The binder covers a mostly helical surface of 7,8-dihydroneopterin aldolase from Cyanophyceae, where nonpolar side chains lie among charged ones beside a lysine-bearing loop.

Target sequence: MDILHVKGIRGYGYTGYFDAEQSLGQWFEVDLTFWLDLSVAGKSDDLDDTLDYGQAATITQEIIKTSKFKMVERLADAIATAMLDLDPVDKVKVCLTKCQPPIPEFEGEIQLEIVRSRS

Starting antibody Fv: VH: EVQLVQSGAEVKKPGASVKVSCKASGYSFKIHNISWVRQAPGQRLEWMGYIIIIINDTKYNEKFTGRVTITRDTSASTAYMELSSLRSEDTAVYYCARYGDTDNPELQFTLAYWGQGTLVTVSS VL: DIQMTQSPSSLSASVGDRVTITCRASQDIYNKLNWYQQKPGKAPKLLLYYASSLESGVPSRFSGSGSGTDYTLTISSLQPEDFATYFCQQTFGDELTFGGGTKVEIK

The predicted pose of the binder on its target:
Amino acid sequence: MDILHVKGIRGYGYTGYFDAEQSLGQWFEVDLTFWLDLSVAGKSDDLDDTLDYGQAATITQEIIKTSKFKMVERLADAIATAMLDLDPVDKVKVCLTKCQPPIPEFEGEIQLEIVRSRS
Amino acid sequence: EVQLVQSGAEVKKPGASVKVSCKASGYSFKIHNISWVRQAPGQRLEWMGYIIIIINDTKYNEKFTGRVTITRDTSASTAYMELSSLRSEDTAVYYCARYGDTDNPELQFTLAYWGQGTLVTVSS
Amino acid sequence: DIQMTQSPSSLSASVGDRVTITCRASQDIYNKLNWYQQKPGKAPKLLLYYASSLESGVPSRFSGSGSGTDYTLTISSLQPEDFATYFCQQTFGDELTFGGGTKVEIK
């Protein structure tokens, strides 16, 4: 299994439990890790034989922007679900970060990492 | 341009089901969500639910829980609303509506584009 | 569930009149409020979003104001084509809800 990374996908979203998160929104950052077979594209030099990573980034951004979930776990799962619908993805890891979580006196970030596979 | 074209009027008996289609064109179907809204004669608009097209996830108005099912077929760029166990008070015009441009945070949760409506009449 | 109370339910006005319609939410909706125009037999048409932002192609005689729970649609000089029913709608909550509507009729 080969690996492809798509890192630094940023989107402004309204997923969150608190009213302030739902009303004001916040920045999210997503890193995607794909497990797939890249051997066909490596030989054919054909765009149709590989993952459309531009589409993967765009879809991820749109899910972040348009979703109004309560929990970041649900947002990450939604992103993973959409990624697994892309050819030729077998397995995906979604690393979702709240870049500036609204926690008083906390200067760090909150990061969730999940892994999902086709059956 | 964005267009939502709905299936034609239906006449149903109480207890039956109806399935209304909404064919979308002029935009990337997967990335824009769709709501269903109905209006009984002389009544206010009533939100029935929406679907997140890209992940096939739905949220319903609790009033319709157990009776409404919203689905989509991405290859046909079509959303569907099915209402079961029809009653005479379900007589209404049913609309599909698409949310606004996702790059505009003020508009993206707004029903900006509407289908022409589908009259469903429930009578014995 | 966020309830939307719209007033008046109807009004009569003449061409050129200033018309004001109000909408009250059962809780703060953070300006996430839309206004729609609906003519008989037609789908609703978006006029304003985010309380005061004018949709493309909507005449400047339409304006919106308000915050918190109280919102207002104003038509500065009523035109013949403005006789219709107007609805507010909130988008903050998990479920979208509409006001009861205001029918604007010719006097």

Everything said here about structures and binding is computed rather than measured. Binder residues are marked HC (heavy chain) or LC (light chain), and unmarked residues belong to the target. Numbering is sequential along each chain and follows no antibody scheme. Each variant is built on and compared with the baseline, the best design so far.

## Variant 1

HC I31L + LC Y30S + LC F92Y replaces residues that rest against E62, S23 and the Q22/S23 pair, respectively. After these substitutions, the binder is predicted to bind more loosely, and the baseline stays. LC Y92 gains a hydrogen bond to S23, but HC L31 and LC S30 only graze the target, so lost packing may outweigh that gain.

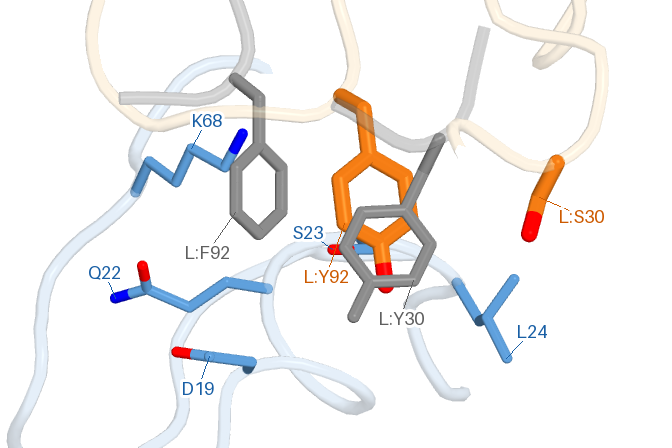
LC F92Y + LC Y30S near target Q22, S23 and L24, with old side chains gray, new ones orange and target residues blue. These views use one predicted model apiece and draw its polar contacts as dashes; the text follows the consensus of the predictions, so the two can differ.

## Variant 2

In HC I31F + HC Q108V + HC F109W, the original isoleucine touches E62, the glutamine hydrogen-bonds to the K65 backbone, and the phenylalanine meets Y14, T66 and K68. The combination is expected to make a tighter binder and becomes the baseline. HC F31 spans T58, I59 and E62, HC V108 brushes K65, and HC W109 keeps T66 and K68. Broader coverage of the helix may help, though no substitution is tested alone.

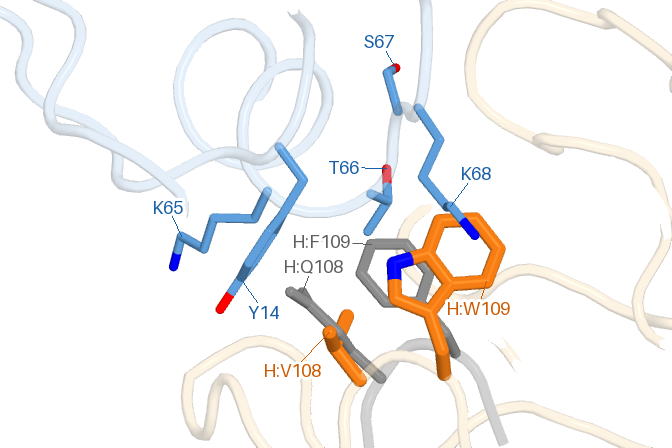
HC F109W + HC Q108V beside target Y14, K65, T66 and K68.

## Variant 3

HC F31K + HC I55M + HC D57Y alters that helix contact, an isoleucine against I63, F69 and A78, and a salt bridge to R74. According to the prediction, the binder is far worse at holding the target, and the variant is dropped. No reliable binding geometry emerges, perhaps because nonpolar packing and a charge pair are disturbed together.

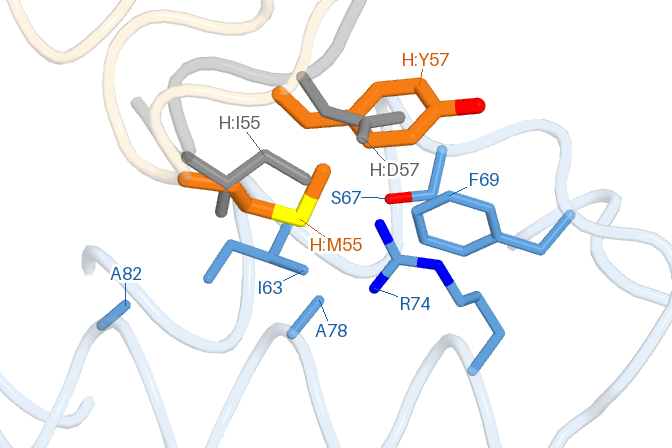
HC I55M + HC D57Y near target I63, F69, R74 and A78.

## Variant 4

HC D57E + LC G93T + LC D94Y changes the partners of R74, K68 and K70, respectively. For this set, predicted binding is steady, and the baseline stands. HC E57 keeps the R74 salt bridge and leans on F69, while the K68 hydrogen bond and K70 salt bridge disappear. These LC contacts may be dispensable, or the glutamate may compensate.

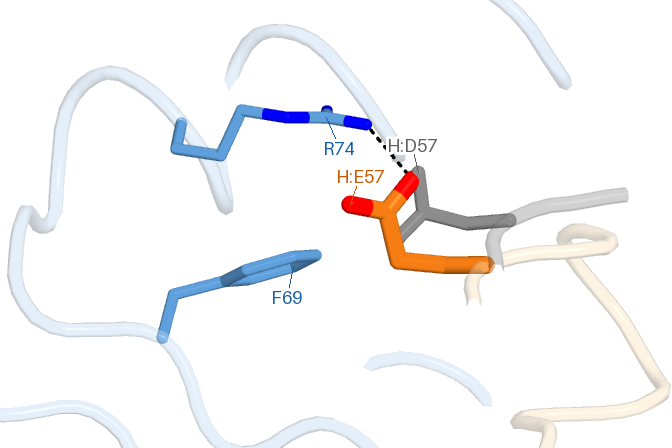
HC D57E with target F69 and R74.

## Variant 5

HC N33L + HC I55K + HC V108F involves a hydrogen bond to the T66 backbone, the I63/F69/A78 patch and a faint K65 contact. Under these substitutions, the interface is expected to become much weaker, so none is kept. The binder cannot be placed with confidence. Burying lysine's charge among nonpolar groups is one plausible cost.

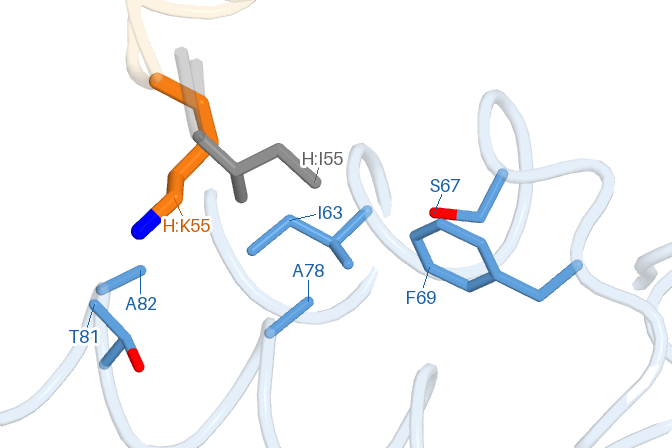
HC I55K near target I63, F69 and A78.

## Variant 6

In HC I54V + LC K32Q, the isoleucine lies against I59 and I63, and the lysine touches S23 and bonds to its backbone. For this variant, predicted affinity declines, leaving the baseline in place. Valine, one carbon smaller, scarcely reaches the target isoleucines, and LC Q32 retains only the hydrogen bond. Either loss of packing could be responsible.

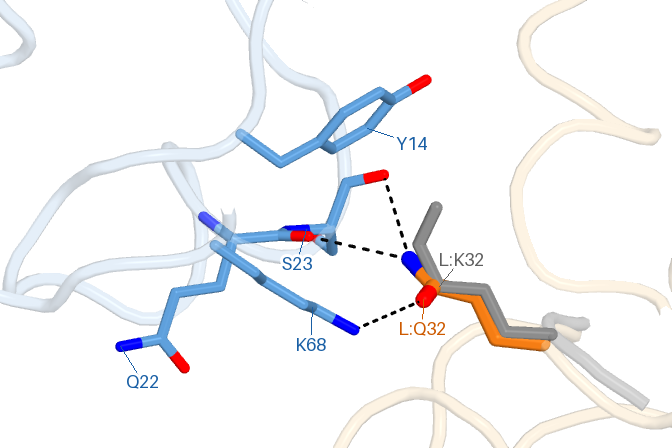
LC K32Q beside target Q22 and S23.

## Variant 7

HC I52V + LC F92M replaces an isoleucine against S67 and a phenylalanine that covers D19, Q22 and S23 while its backbone bonds to K68. After the change, the binder is predicted to bind as before, and the baseline is retained. HC V52 skims T66 and S67, and LC M92 keeps only Q22 and S23, suggesting that both positions have some latitude.

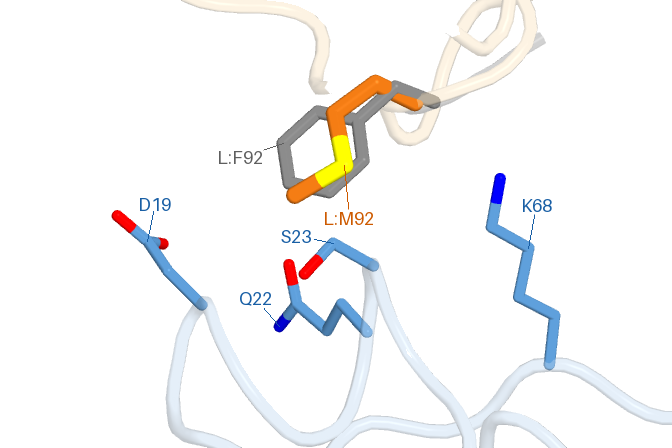
LC F92M with target D19, Q22, S23 and K68.

## Variant 8

HC I55N + HC D103G changes the isoleucine on the nonpolar patch and an aspartate that pairs with K65 near the like-charged E62. This is expected to make a far looser binder, which is set aside. Its placement is uncertain, but an amide probably suits the patch poorly, and glycine cannot form a salt bridge.

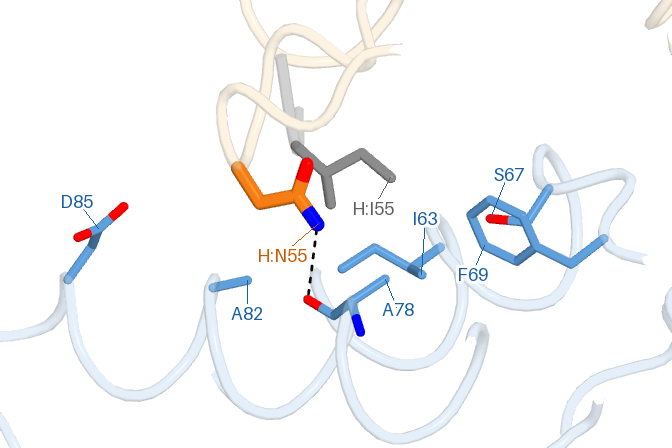
HC I55N near target I63, F69 and A78.

## Variant 9

HC I55D + LC F92S exchanges the side chains covering I63/F69/A78 and D19/Q22/S23. According to the prediction, the pair makes the binder much worse at holding the target, and neither is kept. No dependable contacts can be read. Shrinking two hydrophobic side chains to polar ones presumably costs packing, and aspartate is expensive to withdraw from water.

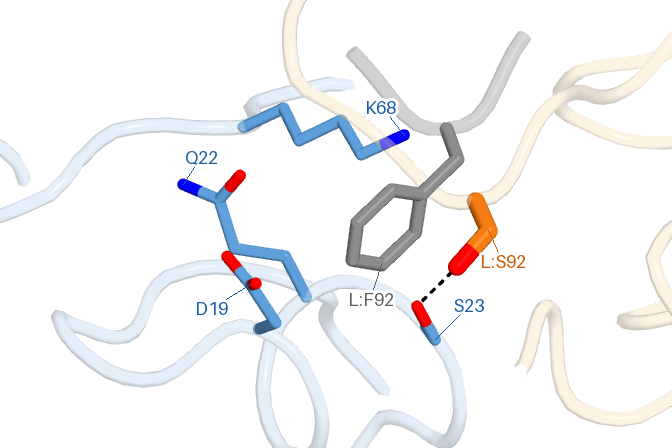
LC F92S beside target D19, Q22 and S23.

## Variant 10

HC F31L + HC N33T + LC Y30S affects contacts with T58/I59/E62, the T66 backbone and D19/S23, respectively. For this combination, modelled binding is far lower, and the baseline holds. HC L31 keeps only E62, while HC T33 and LC S30 lose the hydrogen bonds to T66 and D19. The losses probably add up.

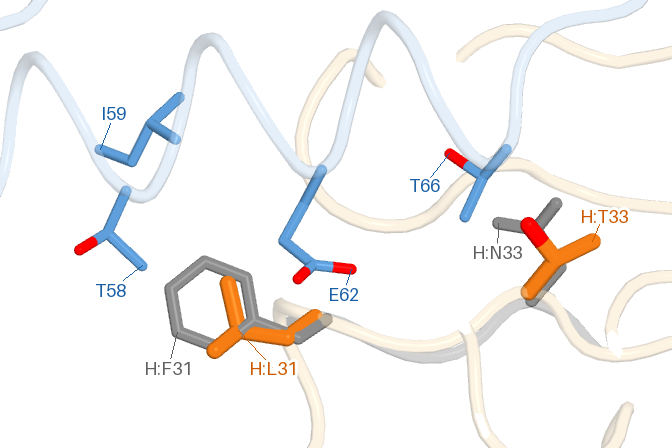
HC F31L + HC N33T with target T58, I59, E62 and T66.

## Variant 11

HC I54M + HC I55F replaces the neighboring isoleucines on I59/I63 and I63/F69/A78. Under this pair, the interface is predicted to weaken, so it is not adopted. HC M54 loses I59, HC F55 loses F69, and HC W109 gives up T66. Both replacements are hydrophobic, which suggests that shape matters too.

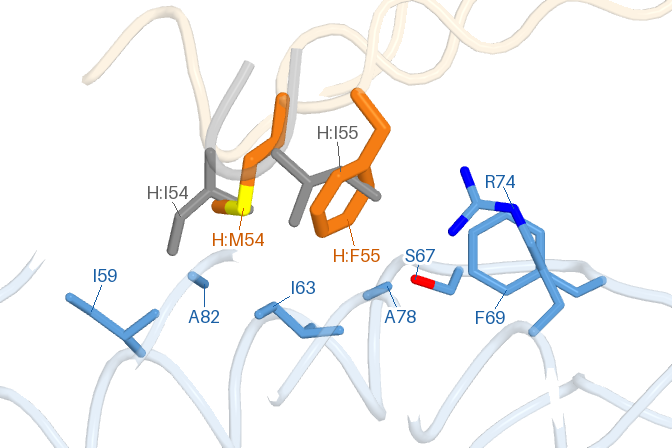
HC I55F + HC I54M near target I59, I63, F69 and A78.

## Variant 12

HC F31W + HC Y50F changes the ring on T58, I59 and E62 and a tyrosine that just reaches K68. For this variant, computed affinity holds steady, and the baseline is unchanged. HC W31 covers the same residues, and HC F50 makes no lasting contact. The larger ring apparently finds nothing more to grip.

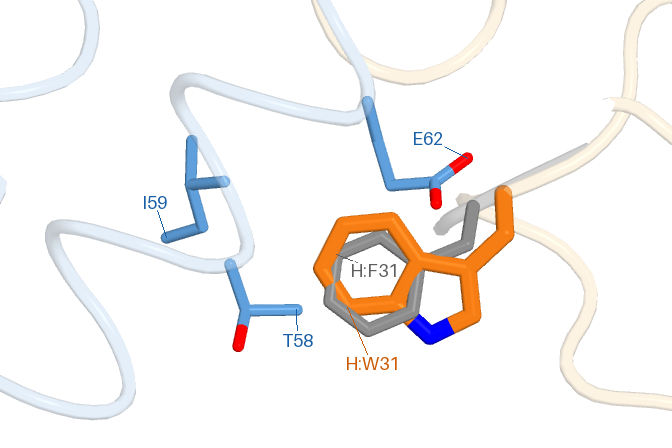
HC F31W beside target T58, I59 and E62.

## Variant 13

HC I52R + HC I54L + HC W109Y replaces residues touching S67, I59/I63 and T66/K68, respectively. After these substitutions, the binder is predicted to bind more loosely, and they are discarded. HC R52 reaches F69, and HC Y109 adds Y14 packing and hydrogen bonds to the K65 and S67 backbones. However, HC L54 loses I63, HC I55 loses F69 and HC N33 loses its T66 bond, which together may cost more.

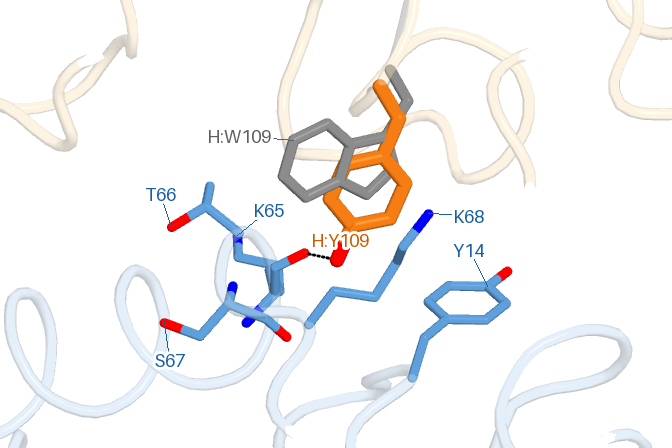
HC W109Y with target Y14, K65, T66, S67 and K68.

## Variant 14

HC I55Q + HC P105G + LC G93Y alters the isoleucine on the nonpolar patch, a proline against Y14 and a glycine whose backbone bonds to K68. The set is expected to make a much looser binder and is not carried forward. The modelled complex is too uncertain to interpret, although a polar group on the patch is again a suspect.

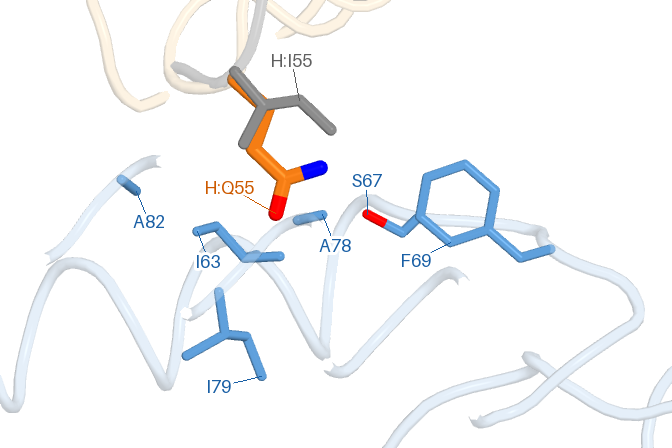
HC I55Q, laid onto the earlier design's pose, near target I63, F69 and A78.

## Variant 15

HC I52T + LC T91M replaces the isoleucine against S67 and a threonine whose backbone bonds to K68. According to the prediction, the pair makes the binder better at holding the target, and it becomes the baseline. HC T52 settles against T66, while LC M91 has no persistent target contact. Threonine may suit this polar spot, but the contacts do not clearly explain the gain.

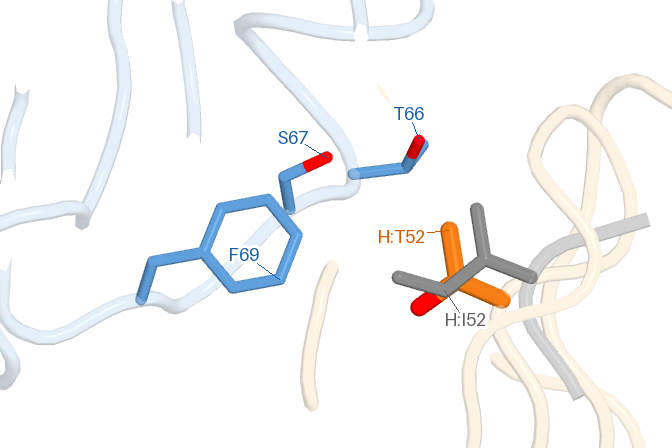
HC I52T beside target T66, S67 and F69.

## The resulting design

Variant 15 is the best overall, carrying HC I31F + HC I52T + HC Q108V + HC F109W + LC T91M. It is predicted to bind far better than the starting design, with a confidently modelled interface.

Final sequence: VH: EVQLVQSGAEVKKPGASVKVSCKASGYSFKFHNISWVRQAPGQRLEWMGYITIIINDTKYNEKFTGRVTITRDTSASTAYMELSSLRSEDTAVYYCARYGDTDNPELVWTLAYWGQGTLVTVSS VL: DIQMTQSPSSLSASVGDRVTITCRASQDIYNKLNWYQQKPGKAPKLLLYYASSLESGVPSRFSGSGSGTDYTLTISSLQPEDFATYFCQQMFGDELTFGGGTKVEIK

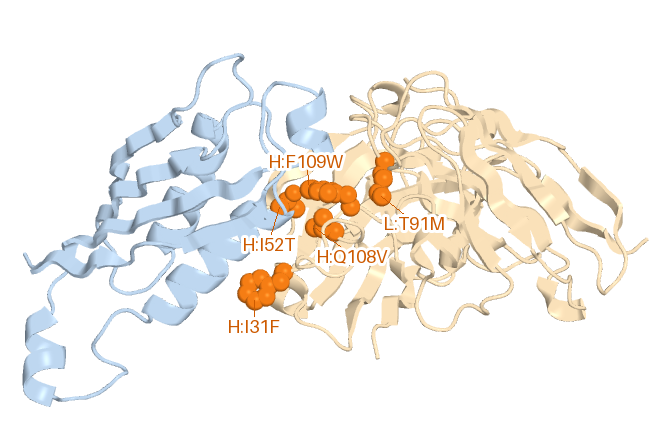
The whole final complex, with the target pale blue, the binder pale orange and side chains that differ from the start as orange spheres.

## What the target wants

Because substitutions always come in groups, preferences at single positions are inferences. The predictions most consistently favor HC I54 and HC I55 on the nonpolar surface formed by I59, I63, F69 and A78. Every variant that alters either fares worse, even with hydrophobic replacements.

Around this core, they favor an aromatic ring at HC 31 against the helix bearing T58 and E62, HC N33 bonded to the T66 backbone, and a compact side chain such as threonine at HC 52. HC V108 and HC W109 together cover Y14 and the stretch from T66 to K68. The best design also keeps HC T102 bonded to E62, HC D103 paired with K65, and HC D57 paired with R74, where glutamate appears to serve as well. Near S23, the predictions favor retaining LC Y30, LC K32 and a large nonpolar residue at LC 92.

The changes to avoid are polar or charged residues at HC 55 above all, reshaping either core isoleucine, leucine or lysine at HC 31, and serine in place of the rings at LC 30 and LC 92. Variants that gain hydrogen bonds while giving up established packing at several positions are predicted to bind more weakly.